Designing a minibinder against formylmethionine deformylase from Coriobacteriia

Target sequence: MIREIITDEEILSKPCDAATAADAAIADDLVETLLASDEAVCLAANQIGETKRIVAYLNEAGRPQVMYNPRVTQKLKPYTAVEACLSRDEPTAVTRYDWVRVSYEVLVDGELVERKKKIEGNAAQAVQHMIDHCEGILV

Starting binder sequence: GSNDLFDFPLFFDPRNPEDIMKYFFRIVSFKLEKKGASPKEKKKVLKKMMKKMKKMLEFARKAEEKDDDDDDDQ

Predicted structure:
């Protein structure tokens, strides 16, 4: 189901709950909503009104990828990035890391399976932005 | 939404502005093509996205000027 994008700061500022395999329908709606948009390359579940730690993004082939319960476990090469989203009229400067290791889960045959991935560059910035959404940080 | 400029996450790396613009441009173009968007529709979306990216570039340049040291001989 394609969902409306939430701009309510009360919802967006809540730290999100850990997601489980039972939340797969939320991930499906998130992917459908991401693909239906014209400009979006990533979305977090709280942007569709669900306070669960689920994010979706488009890889370089334009295919949706879903991460459950993502977190940064290592980070290197800090830089100042400029980011903008939903709750702000102006961009903001934020510290990001050009290289990150991310621990997350993927749904495989009805179960969440842990994955770890080294991510660099533009995708790393996107994932860090989405993890901030999971924390209830308004970016 | 109430502000079309920032309805969705936008990211900008001021160290490599052309690379981040190409990243978004490629992915968005690919998505629009798969959705069957006409050439006119694709141009409109990409032009709107370009304006947003230029605004982010100007913000990044302004923030860098504020934070730059004046280590010139004075």
């Amino acid at each position: 189901m394609i969902r409306e994008i939430i701009t309510d700061e009360e919802i967006l500022s809540k730290p999100c709950d850990a997601a489980t395999a039972a939340d797969a329908a939320i991930a499906d709606d998130l992917v459908e909503t991401l693909l239906a948009s014209d400009e979006a390359v990533c979305l977090a579940a709280n942007q569709i009104g669900e306070t669960k730690r689920i994010v979706a993004y488009l890889n370089e082939a334009g295919r949706p990828q879903v991460m459950y319960n993502p977190r940064v476990t290592q980070k290197l090469k800090p830089y100042t990035a400029v980011e903008a989203c939903l709750s702000r009229d102006e961009p903001t400067a934020v510290t990001r890391y050009d290289w990150v290791r991310v621990s997350y889960e993927v749904l495989v045959d009805g179960e969440l399976v842990e994955r770890k991935k080294k991510i660099e560059g533009n995708a790393a910035q996107a994932v860090q932005h989405m993890i901030d959404h999971c924390e209830g940080i308004l970016v | 939404g109430s502000n079309d400029l920032f309805d969705f996450p936008l990211f900008f790396d001021p160290r490599n502005p052309e690379d981040i613009m190409k990243y978004f441009f490629r992915i968005v173009s690919f998505k629009l093509e798969k959705k069957g968007a006409s050439p006119k529709e694709k141009k409109k979306v990409l032009k709107k996205m370009m304006k947003k990216m230029k605004k982010m570039l100007e913000f990044a340049r302004k923030a860098e000027e504020k934070d730059d040291d004046d280590d010139d001989d004075q």

All structures and effects on binding described here came from computational prediction, and none was measured in a laboratory.

Trial 1. The edits D7L, F12M and V45L sent computed binding sharply down from the starting design, which served as the template. In the binder, D7 had grazed target I5 and L86, strand residue F12 had paired with target V82, and V45 had rested against target D38. The variant could not be placed reliably, leaving the cause unclear.

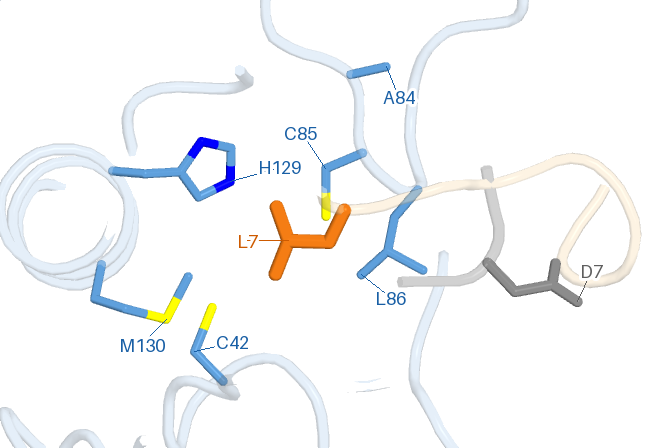
D7L is overlaid on the template's pose near target C85 and L86, with the old side chain gray, the new one orange and target residues blue. Here and below, any dashes link polar atoms that lie close in one sampled model; the description keeps to bonds found in a majority of the models.

Trial 2. With F30I and F59V, the design ranked worse, and its position was uncertain. Binder F30, on the first helix, had lain against target A61 and G62, while F59, on the second, had covered target V82, P91, T92 and A93. Valine may have been too small to span that patch.

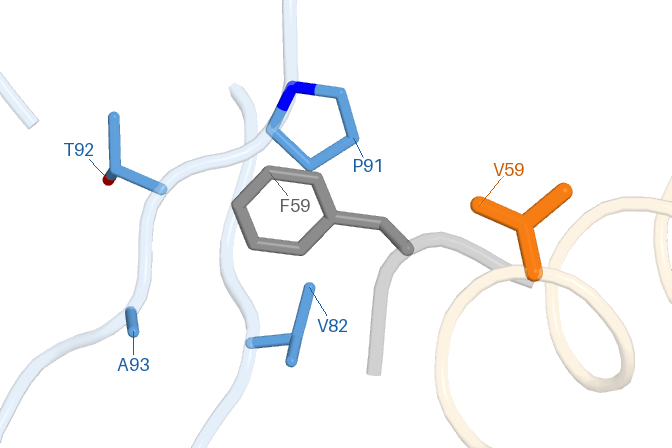
F59V is overlaid on the template's pose beside target V82, P91, T92 and A93.

Trial 3. N3H, F8Q and K35N together ranked far worse. Binder N3 had been peripheral, but loop residue F8 had nestled among target I5, S37, A40 and L43, and K35 had formed a salt bridge with target D38. No dependable model emerged, though losing a hydrophobic ring and a positive charge could both have been costly.

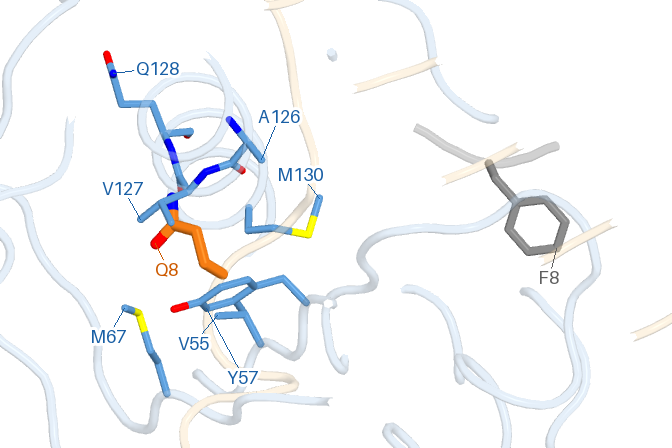
F8Q is overlaid on the template's pose, with target Y57, M67 and M130 drawn.

Trial 4. Computed binding fell steeply with D7F, F8W and F59H, and the binder found no settled placement. Tryptophan may have crowded the site of binder F8, while histidine offered a smaller, more polar ring to target V82 and P91. Neither effect could be separated from the new bulk at binder position 7.

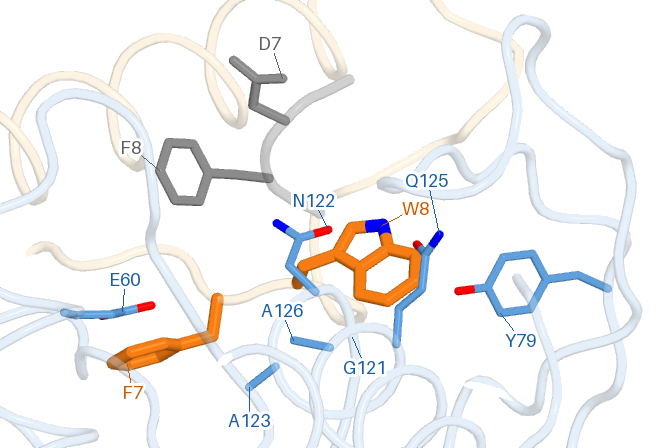
F8W and D7F are overlaid on the template's pose, with target Y79, N122 and Q125 drawn.

Trial 5. The combination F8M, Y23F and F30Y ranked far worse. It removed the ring at binder position 8, took the hydroxyl from binder Y23 beside target N122, and added one near target A61. The complex was too uncertain to interpret, although every replacement of F8 so far had accompanied a large loss.

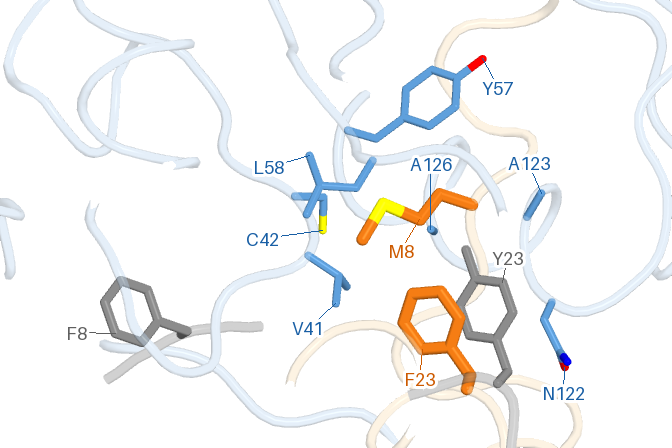
F8M and Y23F are overlaid on the template's pose, with target V41, C42 and N122 drawn.

Trial 6. Y23W, K48R and M56L raised computed binding, and this variant became the template. On the first helix, binder Y23 had contacted only target N122, whereas the broader tryptophan also reached V41, E60 and A123. On the second, K48 had skimmed target E39, but arginine formed salt bridges with both D38 and E39. Binder L56 kept target V82 and P91 while giving up E83 and A84. Wider ring contact and better charge pairing plausibly shared the credit.

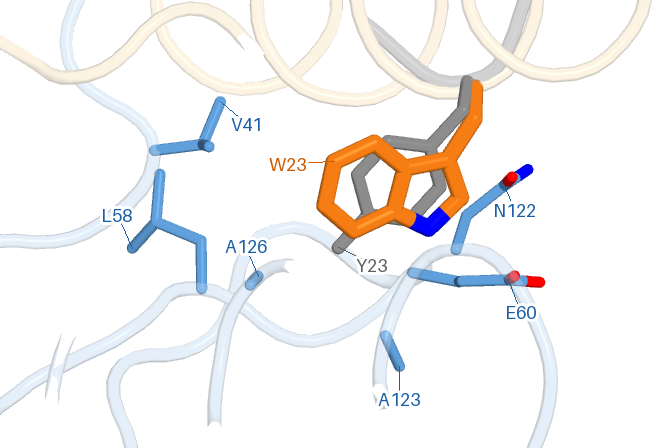
Y23W is shown among target V41, E60, N122 and A123.

Trial 7. After P9A, P14V and V45A, the design ranked far worse and lacked a trustworthy placement. Binder P9 had sat against target C42, C85 and H129, P14 had brushed the target strand at T80 to V82, and V45 had met target D38. Removing prolines may have loosened the loops flanking the binder's strand, but no edit was isolated.

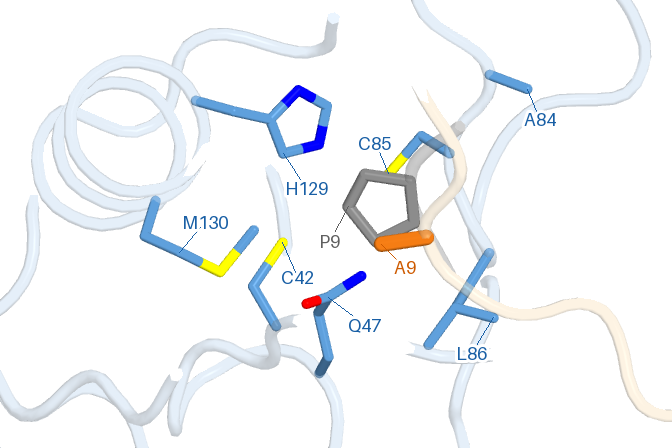
P9A is shown near target C42, C85 and H129.

Trial 8. L5D, L10K and K35A drove computed binding far down, with no reliable model of the complex. Binder L5 had only grazed target L86, and L10 had paired with target A84 through its backbone. Alanine could not keep binder K35's salt bridge to target D38 or its hydrogen bonds to the backbone of target A36 and S37, one possible source of the loss.

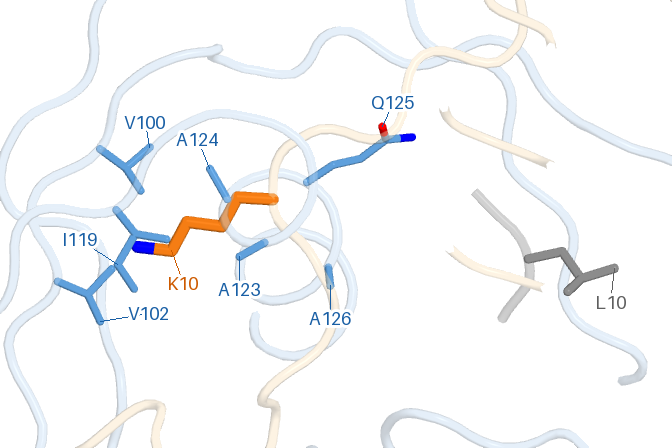
L10K is overlaid on the template's pose, with target V100, I119 and A123 drawn.

Trial 9. The design carrying L10F, F12L and D19E ranked better and became the template. Both edited strand residues kept their backbone pairing with target A84 and V82. Binder F10 added contact with target E39, and L12 still leaned on V82 while gaining a backbone hydrogen bond to target Q125. Binder E19, like the aspartate before it, scarcely met target N122, so the strand edits seemed the likelier contributors.

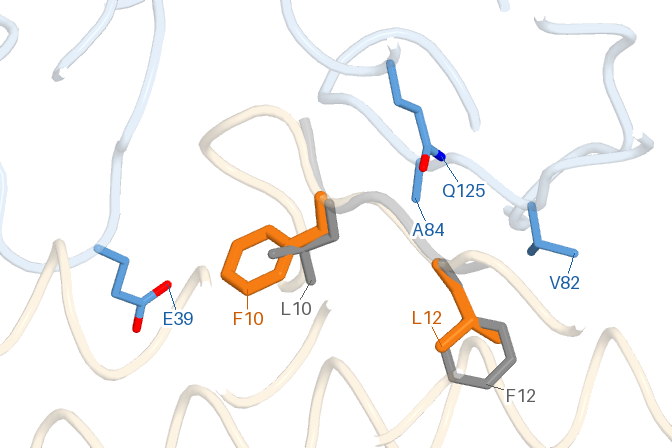
F12L and L10F are shown with target E39, V82, A84 and Q125.

Trial 10. Pairing P9A with F30I moved computed binding up, and both edits entered the template. Binder A9 kept target C85 and H129 but lost C42 and M130, and I30 kept target A61 but lost G62. Elsewhere, binder F6 gained contact with target D89, F59 with target A93, and K34 hydrogen-bonded to the backbone of target A61. Smaller side chains may have let their neighbours settle closer. The losses in trials 2 and 7 therefore probably owed more to the accompanying edits, although the template had since changed.

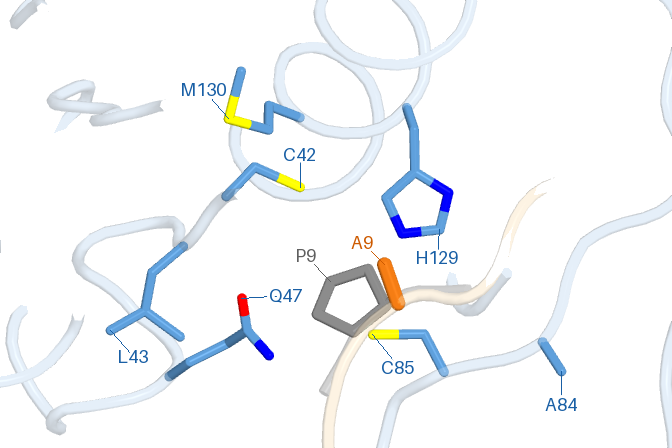
P9A is shown with target C42, C85, H129 and M130.

Trial 11. F11V, W23Y and M49Y ranked far worse. Binder F11, in the strand, had touched target C42, E83, Q125, A126 and H129; valine no longer reached C42 or A126. Binder Y23 lost tryptophan's contact with target V41, and Y49 only skimmed target E39, against which methionine had rested. Binder F6 and D7 also lost hydrogen bonds to target S87. Poorer filling around target V41 and C42 was a plausible cause.

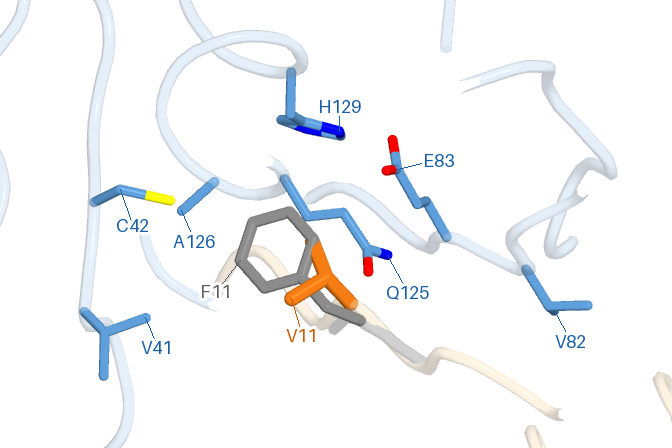
F11V is shown among target C42, E83, Q125, A126 and H129.

Trial 12. Computed binding dropped heavily with L12F and I27D, and the binding mode became uncertain. Phenylalanine at binder position 12 had been tolerated in earlier templates, so suspicion fell mainly on I27D. Binder I27 had lain against target V41, L58 and E60, where aspartate would put a negative charge beside hydrophobic groups and another acid.

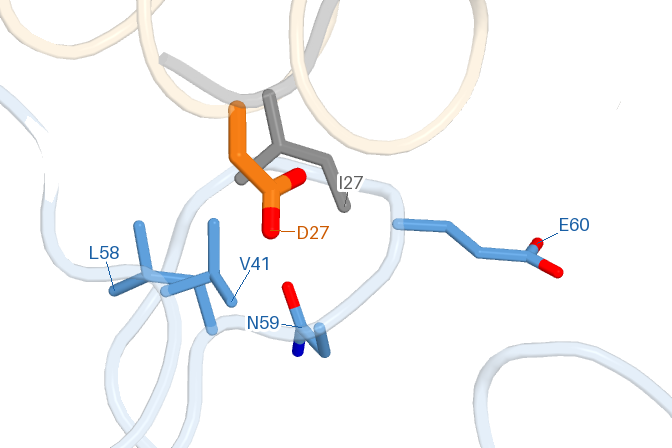
I27D is shown near target V41, L58 and E60.

Trial 13. The edits F6H, R15Q and K31F ranked far worse, yielding no credible placement. Binder F6 had lain along target A84, C85 and D89, and R15 had formed a salt bridge with target D98. Binder K31 had hydrogen-bonded to the backbone of target L34, S37 and A40, which a phenylalanine side chain cannot do. Any of these changes could have mattered.

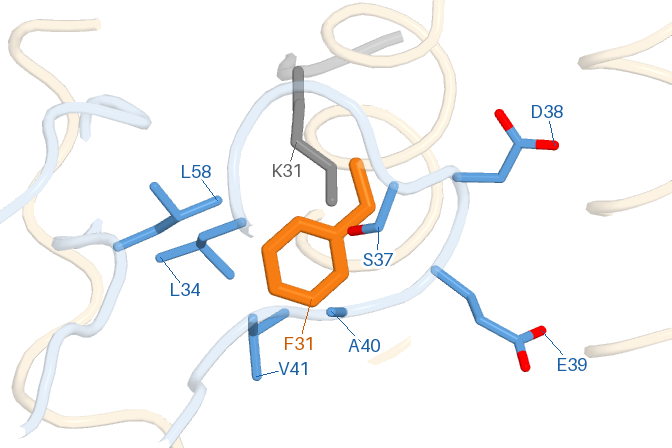
K31F is overlaid on the template's pose near target L34, S37 and A40.

Trial 14. L5E, A9I and P14Y brought computed binding far down. Binder E5 lost leucine's contacts with target S87 and D89, and neither I9 nor Y14 held steadily to the target. Binder F6 also lost its backbone hydrogen bonds to target L86 and S87. Branched isoleucine may have fitted poorly where alanine had met target C85 and H129, or glutamate may have been repelled by target D89.

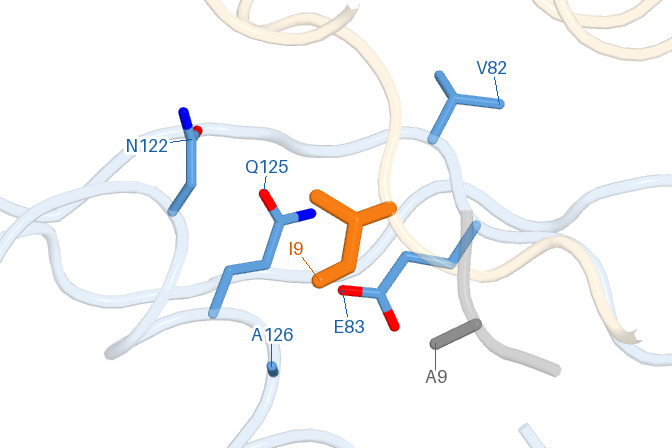
A9I is shown with the old binder laid onto the new pose, alongside target V82, E83 and Q125.

Trial 15. With F11V, L12A and I27M, the design ranked far worse. As in trial 11, binder V11 fell short of target C42 and A126. Binder A12 kept its backbone pairing with target V82 but lost the side-chain contact and the bond to target Q125. Binder M27 preserved isoleucine's contacts and added target N59, which pointed toward the trimmed strand as the likelier problem.

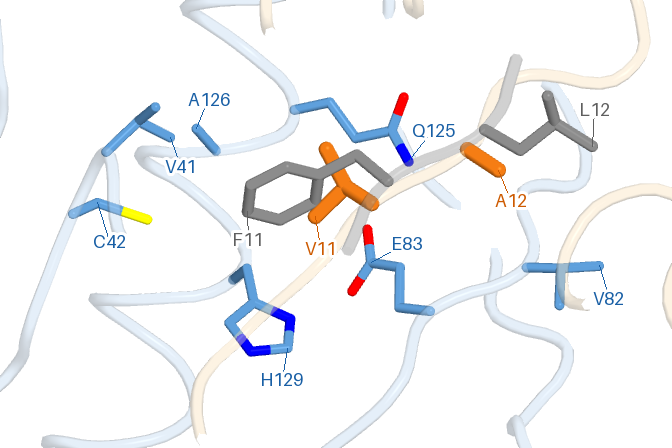
F11V and L12A are shown with target C42, V82, Q125 and A126.

Trial 16. D7P and I27S lowered computed binding greatly. Proline in the loop lost binder D7's hydrogen bond to target S87, and binder F6 lost its own bond to that residue. Binder S27 retained target L58 but not V41 or E60, while I30 and K34 let go of target A61. Both the loop and the first helix appeared to have loosened.

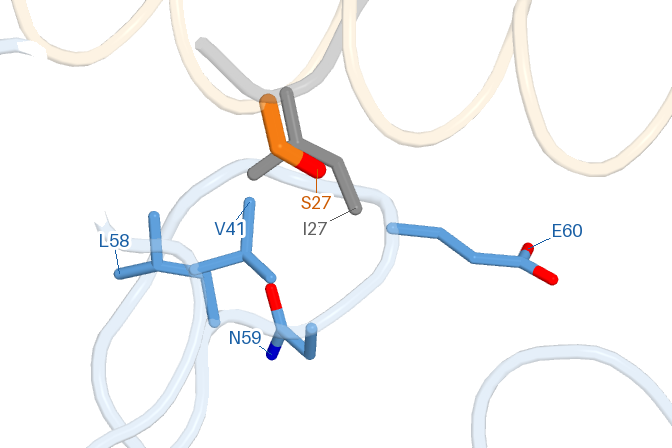
I27S is shown beside target V41, L58 and E60.

The best design was the template from trial 10, carrying P9A, L10F, F12L, D19E, Y23W, F30I, K48R and M56L. It ranked far better than the start, and its interface was predicted with confidence.

Final binder sequence: GSNDLFDFAFFLDPRNPEEIMKWFFRIVSIKLEKKGASPKEKKKVLKRMMKKMKKLLEFARKAEEKDDDDDDDQ

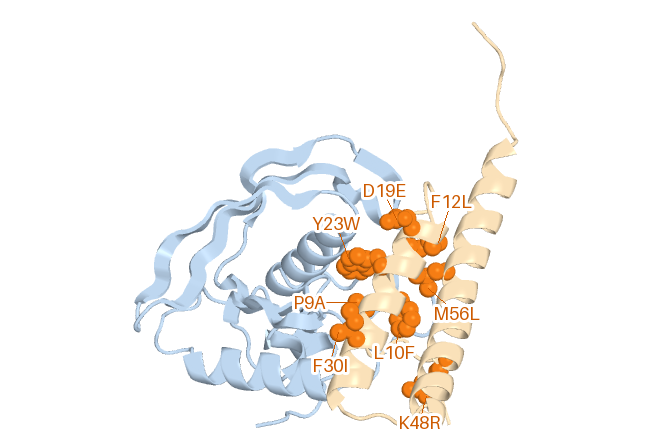
The whole final complex is shown with the target pale blue, the binder pale orange and the side chains that differ from the start as orange spheres.

The predictions favored a binder whose loop and strand followed target V82 to R88 through backbone hydrogen bonds from binder positions 6, 10 and 12. Along that stretch they favored phenylalanine at 6, 8 and 10, a compact alanine at 9, leucine at 12, and a ring at 11 long enough to reach target C42 and A126. On the helices, they favored tryptophan at 23 and hydrophobic isoleucine at 27 against target V41, with L56 and F59 covering target V82 and P91.

Polar contacts completed the modelled interface: binder K35, R48 and K52 faced acidic target D38 and E39, binder R15 paired with target D98, binder K31 bonded to the target backbone at L34, S37 and A40, and binder D7 to target S87. The predictions argued against shrinking binder F11 or F59, replacing F8, making position 27 polar, or removing the lysines at 31 and 35. Because edits always came in groups, these preferences remained inferences about individual positions.